Biochemist: How does a nanobody grip a mostly helical surface where charged side chains crowd around exposed tyrosines? It has to satisfy the charges while covering the rings. The target is the bacterial mercuric resistance operon regulatory protein.

Target sequence: MGINKKTLTIGHLARAAGVNIETVRYYQRVALIQEPPKPLEGYRHYPADTVDRIKFIKRAQQLGFSLKEIAELLELGNKRCMDVRTRAEEKRAHIDQQINDLKKLRKTLDNLIKACQTDNDTAHCPIVETLSGQSS

Starting nanobody: QVQLVESGGGLVQAGGSLRLSCAASRSVITFDMAGWYRQAPGKQRELVADIASDGKTYYADSVKGRFTIARDNAKNTAYLQMNSLKPEDTAVYYCNAFILNPNDEVLWGQGTQVTVSS

The two are predicted to dock like this:
């Protein structure tokens, strides 16, 4: 049943990966995915597992990796798992620091929101003053 | 708010040249890729050429050696120089621009007619 090797045109690939065709073309231009050879007749055929590669690239962008970092991760994935683990641990440490910074920001906003809820001053809003740089 | 404005189309004899221009309305936005597509009557739209922000280009086999894509980031403009035009190049030519972000934005121009007479 599923023995036939699935290949996709660029349009089907983009739809399956949930991206625009232009995104697929851009990833090809910057060498994040390979452009298959053009056949003598018809359209280029992409291996079906290209869908997962594009989804990986998109998810890594959403996590804050640059395209250069993503290219490094993809290259390491072709080698040893320990090398990929080391890069992932470095990025995890960076993400942990970002989480900590975001927790601090959330606490600051909570305090500003609380201050607005208890403040009966009609001329000033602590949130606006802080964002405007007027709290000094 | 960014608008793409195309120009440079028209009627030309076979063997002639045209230069298409695609200008963005605001110079503060850098496109990660700009490209030109064309659509002949009864045909599907096809990619003619594109150019990434790092200067890497692509050309369709049918136009290699005859067409040159360029970009001018200071003017926020993309150009398609079309030389040695053939009747088969007759189509509506569309520029587009791609901005890489979490949502991946694509902008299209309205198209400009290129007609190559024999």
């Amino acid at each position: 049943m599923g023995i036939n090797k699935k290949t996709l045109t660029i349009g089907h690939l983009a739809r399956a990966a949930g991206v625009n065709i232009e995104t697929v073309r851009y990833y090809q231009r910057v060498a994040l995915i390979q452009e298959p050879p053009k056949p003598l007749e018809g359209y280029r055929h992409y291996p079906a597992d290209t869908v997962d590669r594009i989804k990986f690239i998109k998810r890594a962008q959403q996590l804050g990796f640059s395209l250069k970092e993503i290219a490094e991760l993809l290259e390491l994935g072709n080698k040893r798992c320990m090398d990929v683990r080391t890069r992932a641990e470095e990025k995890r440490a960076h993400i942990d620091q970002q989480i900590n910074d975001l927790k601090k920001l959330r606490k600051t906003l909570d305090n500003l929101i609380k201050a607005c809820q208890t403040d009966n001053d009609t001329a000033h809003c602590p949130i606006v003053e802080t964002l405007s740089g007027q709290s000094s | 708010q960014v608008q793409l404005v195309e120009s440079g189309g028209g009627l030309v004899q076979a063997g002639g040249s045209l230069r298409l221009s695609c200008a963005a309305s605001r110079s503060v936005i850098t496109f990660d890729m700009a490209g030109w597509y064309r659509q002949a009557p009864g045909k599907q739209r096809e990619l003619v050429a594109d150019i990434a922000s790092d200067g890497k280009t692509y050309y369709a086999d049918s136009v290699k050696g005859r067409f040159t894509i360029a970009r001018d980031n200071a003017k926020n403009t993309a150009y398609l120089q079309m030389n040695s035009l053939k009747p088969e190049d007759t189509a509506v030519y569309y520029c587009n621009a791609f901005i890489l972000n979490p949502n991946d934005e694509v902008l299209w121009g309205q198209g400009t007619q290129v007609t190559v007479s024999s």

Structural biologist: All structures and binding effects here are predictions from evaluating modelled interfaces, not measurements. Numbering is sequential along each chain, with no antibody scheme. Mutations are always in the nanobody, and each mutant is compared with the baseline, the best design so far.

Biochemist: What does p.Leu100Ala do in CDR3?

Structural biologist: It is predicted to be neutral. Leucine touches target Tyr26, Gln61 and Leu67, while alanine reaches only Tyr26, so the outer contacts seem dispensable. The baseline stays.

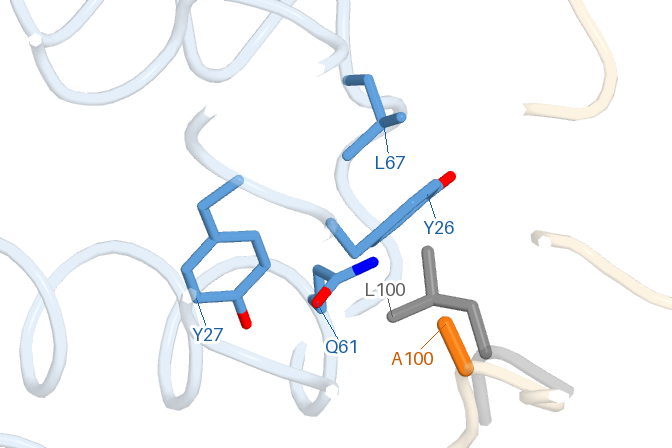
The p.Leu100Ala site with target Tyr26, Gln61 and Leu67, showing the old side chain in gray, the new in orange and target residues in blue. Throughout, dashed lines are the polar contacts of just the one model drawn; the text goes by what most predictions agree on, which may be fewer bonds.

Biochemist: And p.Asp50Ile + p.Phe98Tyr, in CDR2 and CDR3?

Structural biologist: That is expected to be a much weaker binder. Asp50 normally forms a salt bridge with target Arg29, and Phe98 lies against target Glu22, Thr23 and Tyr26. Removing the charge or adding a hydroxyl could be responsible, but the mutant has no reliable pose to examine.

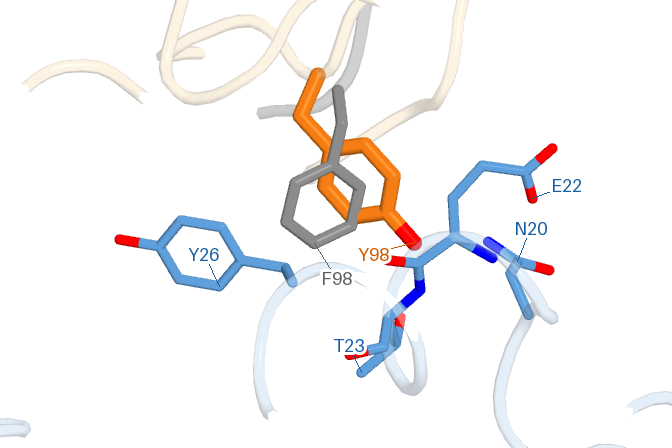
The p.Phe98Tyr mutation, overlaid on the baseline pose, with target Glu22, Thr23 and Tyr26.

Biochemist: What about p.Asp104Phe in CDR3?

Structural biologist: It is predicted to be strongly deleterious. Asp104 hydrogen-bonds to target Thr23 and pairs with target Lys58, and a phenyl ring can do neither. That probably explains the loss, though the mutant's placement is uncertain.

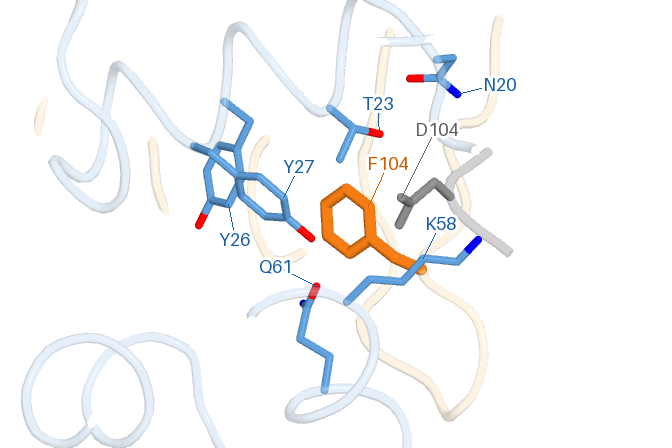
The p.Asp104Phe site with target Asn20, Thr23 and Lys58.

Biochemist: How does p.Asn96Tyr fare, at the base of CDR3?

Structural biologist: It is expected neither to help nor to hurt. The hydrogen bond to target Glu22 gives way to packing against that residue. Nanobody Tyr37 picks up a hydrogen bond to Glu22, perhaps compensating.

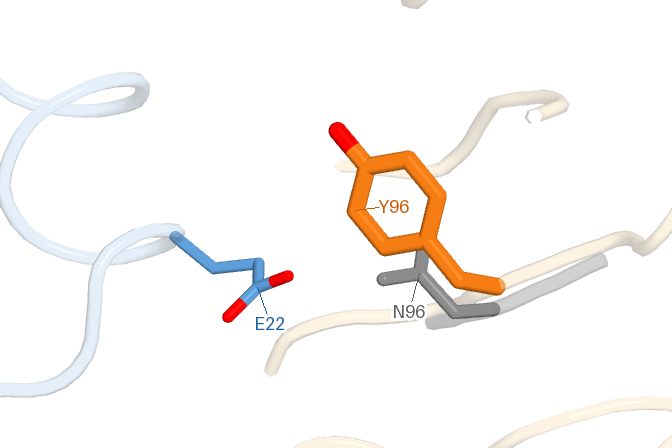
The p.Asn96Tyr site with target Glu22.

Biochemist: What happens with p.Tyr58Val + p.Asp104Glu?

Structural biologist: This is a poorer predicted binder, with no dependable pose. Valine removes the CDR2 ring that rests against target Arg29. Glutamate keeps the charge facing target Lys58 but adds a methylene, which might misplace it. Either could be the cause.

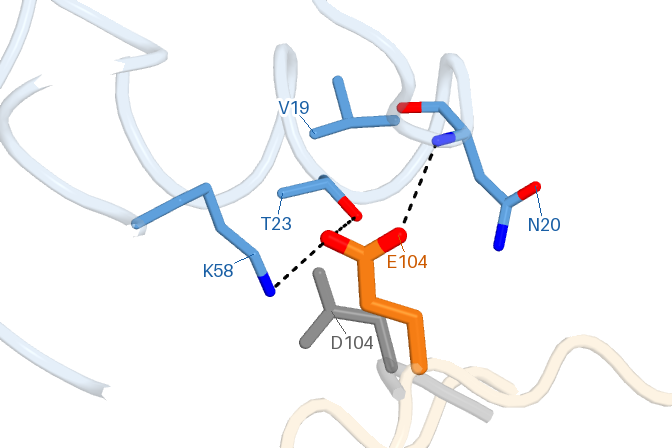
The p.Asp104Glu site with target Asn20, Thr23 and Lys58.

Biochemist: And p.Ala52Glu + p.Phe98Thr?

Structural biologist: The pair is expected to hurt badly. Ala52, in CDR2, only grazes target Tyr26 and Arg29, while Phe98 covers target Glu22, Thr23 and Tyr26. Threonine may leave a gap, or glutamate may be poorly accommodated; without a trustworthy pose, both remain guesses.

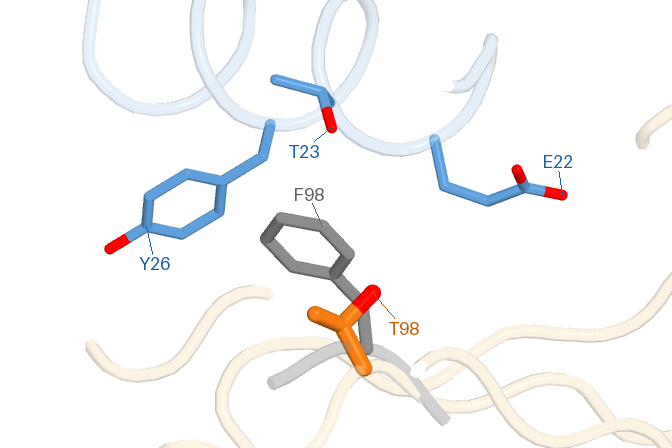
The p.Phe98Thr mutation, overlaid on the baseline pose, with target Glu22, Thr23 and Tyr26.

Biochemist: What does the polar substitution p.Leu100Asn do?

Structural biologist: It is predicted to be neutral. Asparagine still touches target Tyr26, loses Leu67 and hydrogen-bonds to Gln61. This position apparently need not be hydrophobic. We still have the starting design as baseline.

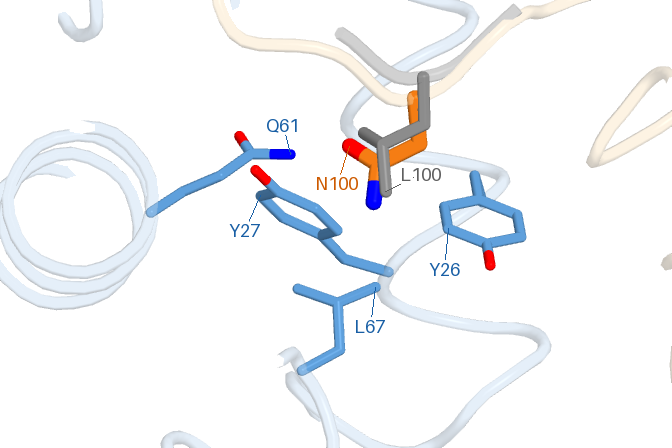
The p.Leu100Asn site with target Tyr26, Gln61 and Leu67.

Biochemist: What about p.Ala52Leu?

Structural biologist: It is expected to be a stronger binder and becomes the baseline. Where alanine hardly reaches, leucine nestles against target Tyr26 and Arg29, probably filling space between the ring and the arginine's aliphatic stem. Elsewhere, nanobody Met33 shifts from target Arg25 to Glu22, and nanobody Asp61 loses its salt bridge with target Lys38.

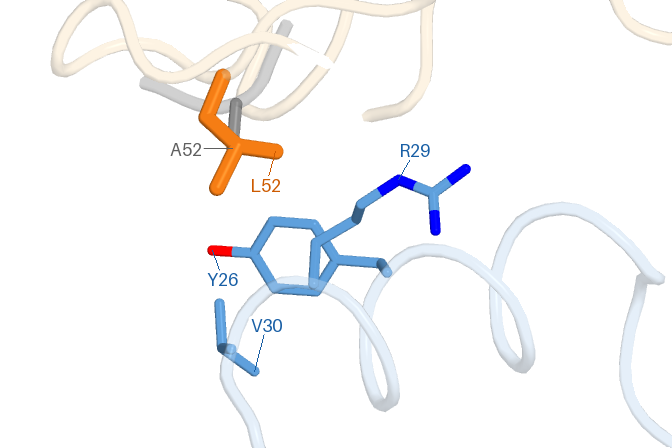
The p.Ala52Leu site with target Tyr26, Arg29 and Val30.

Biochemist: On that background, how does p.Asp32Gly + p.Tyr58Thr do?

Structural biologist: It is a far poorer predicted binder and cannot be placed with confidence. In the baseline, Asp32 of CDR1 touches target Tyr26, while Tyr58 lies along target Arg29 and now hydrogen-bonds to target Arg44. Both side chains shrink, and glycine may loosen the loop, so the blame cannot be assigned.

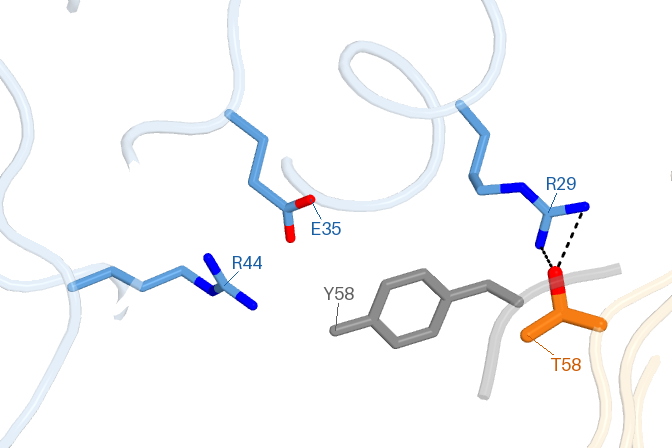
The p.Tyr58Thr site with target Arg29, Glu35 and Arg44.

Biochemist: And p.Ala34Met + p.Asn101Gly, in CDR1 and CDR3?

Structural biologist: Together they are predicted to be beneficial, and both enter the baseline. Position 34 has no persistent target contact before or after, and Gly101 keeps the backbone hydrogen bond to target Lys58. Nanobody Pro102 gives up its own bond to Lys58 and settles against target Gln62. Glycine might let the loop adjust, or methionine might improve internal packing, but neither mutation is isolated.

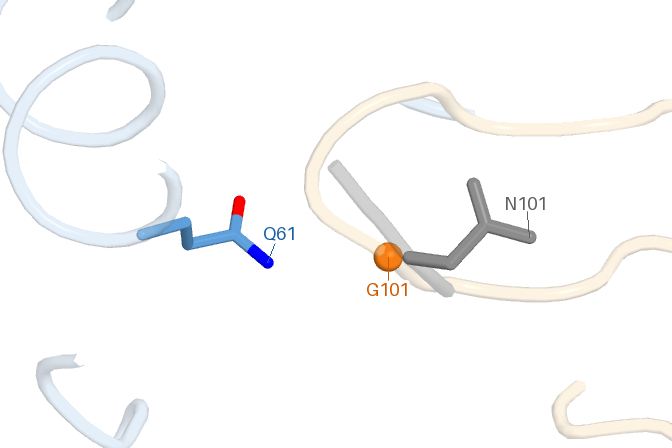
The p.Asn101Gly site with target Gln61.

Biochemist: What about p.Lys56Arg + p.Leu100Ile?

Structural biologist: These conservative changes are predicted to be neutral. Arg56, in CDR2, only brushes target Arg29 and Val30, much as lysine skims Arg29. Ile100 keeps target Tyr26 and Leu67 and trades Gln61 for Tyr27, apparently an even exchange.

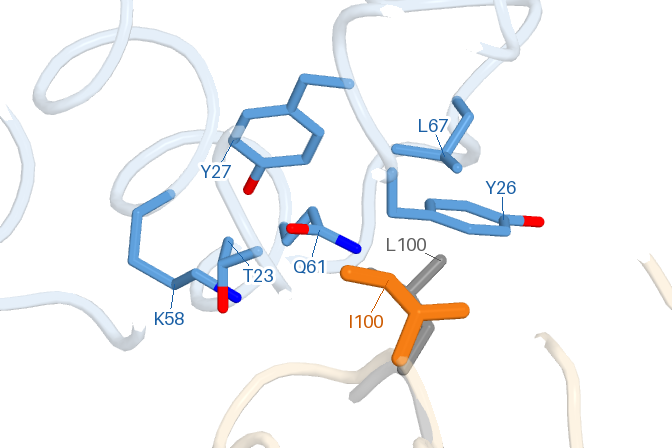
The p.Leu100Ile site with target Tyr26, Tyr27, Gln61 and Leu67.

Biochemist: How does p.Phe31Leu + p.Tyr58Asn compare?

Structural biologist: It is expected to be a weaker binder. Asn58 still touches target Arg29 but misses the hydrogen bond to Arg44. Nanobody Met33 and Asn96 also let go of target Glu22, and a new salt bridge from nanobody Asp50 to target Arg25 seems insufficient compensation. Position 31 has no lasting target contact, yet could matter through CDR1's shape.

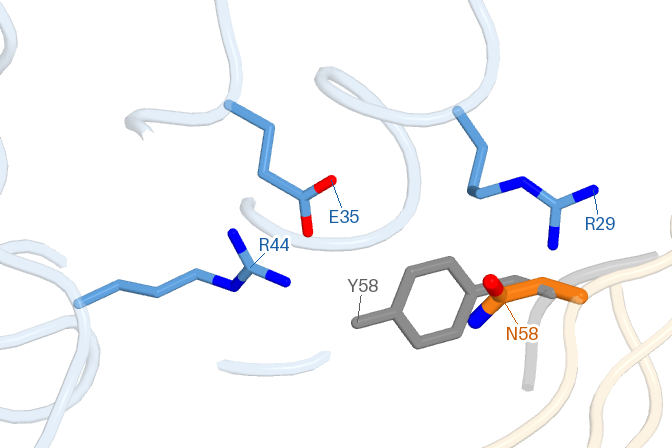
The p.Tyr58Asn site with target Arg29, Glu35 and Arg44.

Biochemist: What does p.Leu52Gln do?

Structural biologist: It is expected to hurt. Glutamine keeps target Arg29 but loses Tyr26, and nanobody Pro102 comes away from target Gln62. With the alanine result, this suggests that position 52 needs both reach and nonpolar character.

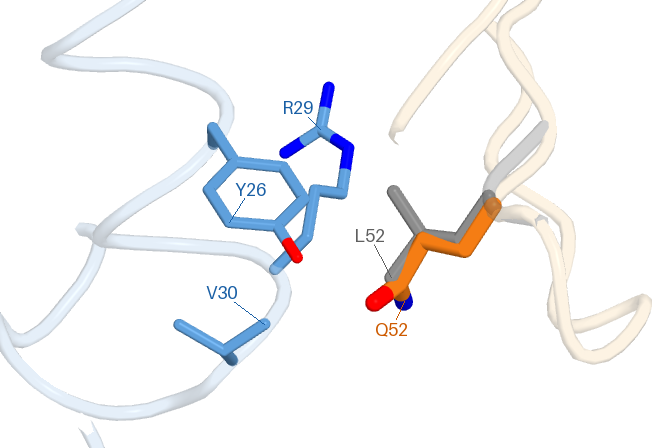
The p.Leu52Gln site with target Tyr26, Arg29 and Val30.

Biochemist: And p.Val28Asp + p.Leu100Ala?

Structural biologist: The combination is predicted to be neutral. Position 28, in CDR1, has no stable contact with the target as either residue. Ala100 again retains only target Tyr26, consistent with its earlier tolerance.

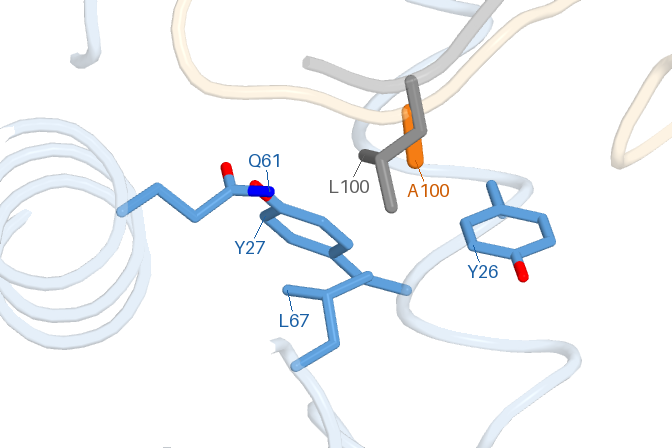
The p.Leu100Ala site with target Tyr26, Gln61 and Leu67.

Biochemist: What if the backbone is constrained, with p.Leu100Pro?

Structural biologist: That is neither a better nor a poorer predicted binder. Proline holds on to target Tyr26 and Leu67, while nanobody Pro102 takes over the contact with target Gln61. Nanobody Tyr58 and Asn96 lose their hydrogen bonds to target Arg44 and Glu22, so those bonds may not be essential.

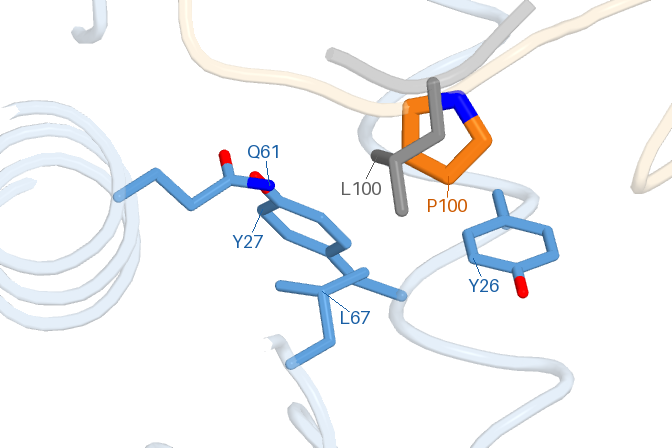
The p.Leu100Pro site with target Tyr26, Gln61 and Leu67.

Biochemist: What about p.Asp32Asn?

Structural biologist: No real help or harm is expected. The similarly shaped amide leans on target Tyr26 just as aspartate does, suggesting that the charge is unnecessary. The baseline is unchanged.

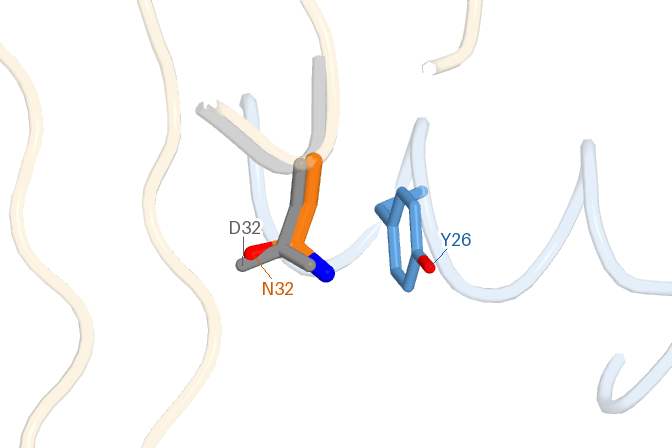
The p.Asp32Asn site with target Tyr26.

Biochemist: How does p.Tyr58Asp + p.Asp104Gln fare?

Structural biologist: It is predicted to be severely deleterious. Asp58 touches target Arg29 without forming a salt bridge and loses Arg44. Gln104 keeps the hydrogen bond to target Thr23 and adds contacts with Val19 and Asn20, but cannot make the salt bridge to target Lys58. Nanobody Gly101 loses that lysine too. The lost charge pair is a plausible cause, as is the missing ring.

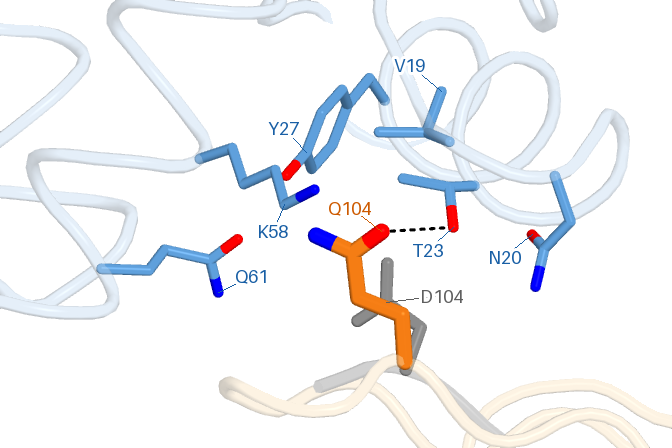
The p.Asp104Gln site with target Val19, Asn20, Thr23 and Lys58.

Biochemist: And p.Asp32Phe + p.Phe98Ile?

Structural biologist: That is expected to be a far weaker binder, with no credible pose. Both original residues touch target Tyr26. A ring at 32 might crowd it, while branched isoleucine may fit worse than flat phenylalanine at 98.

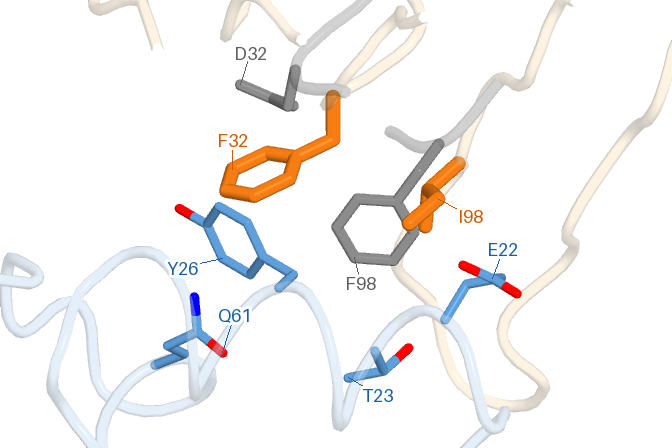
The p.Asp32Phe and p.Phe98Ile sites with target Glu22, Thr23, Tyr26 and Gln61.

Biochemist: Which design comes out best overall?

Structural biologist: The one carrying p.Ala34Met + p.Ala52Leu + p.Asn101Gly. It is a much better predicted binder than the start, though its modelled interface is only moderately certain.

Final nanobody: QVQLVESGGGLVQAGGSLRLSCAASRSVITFDMMGWYRQAPGKQRELVADILSDGKTYYADSVKGRFTIARDNAKNTAYLQMNSLKPEDTAVYYCNAFILGPNDEVLWGQGTQVTVSS

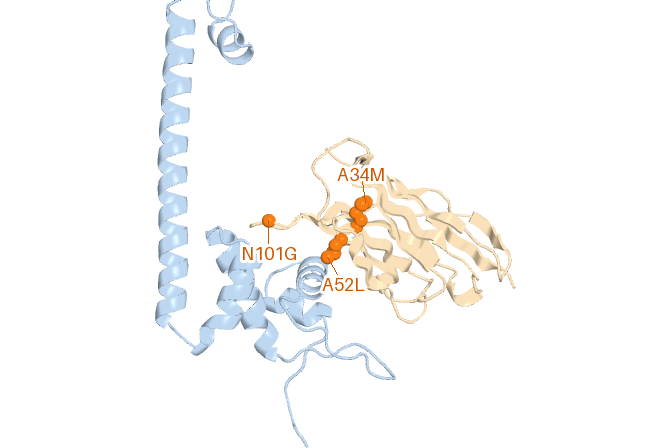
The final complex, with the target in pale blue, the nanobody in pale orange and side chains that differ from the start as orange spheres.

Biochemist: So what does this target want from a binder?

Structural biologist: The predictions favor nonpolar cover around target Tyr26, flanked by matched charges. On the nanobody, that means leucine at 52 rather than alanine or glutamine, with Met33 and Phe98 also against that ring. Asp104 pairs with target Lys58, Asp50 pairs with target Arg29, and Tyr58 lies along the same arginine. They also favor Met34 and Gly101 as a pair.

Avoid a bulky hydrophobe at 104, and be wary of replacing Asp104, Phe98, Tyr58 or Asp50: every mutant that does so is a poorer predicted binder, although only Asp104 is changed alone. There is more freedom at 96, which accepts tyrosine, at 32, which accepts asparagine, and especially at 100, where small, polar and cyclic side chains are all tolerated but none is predicted to improve binding.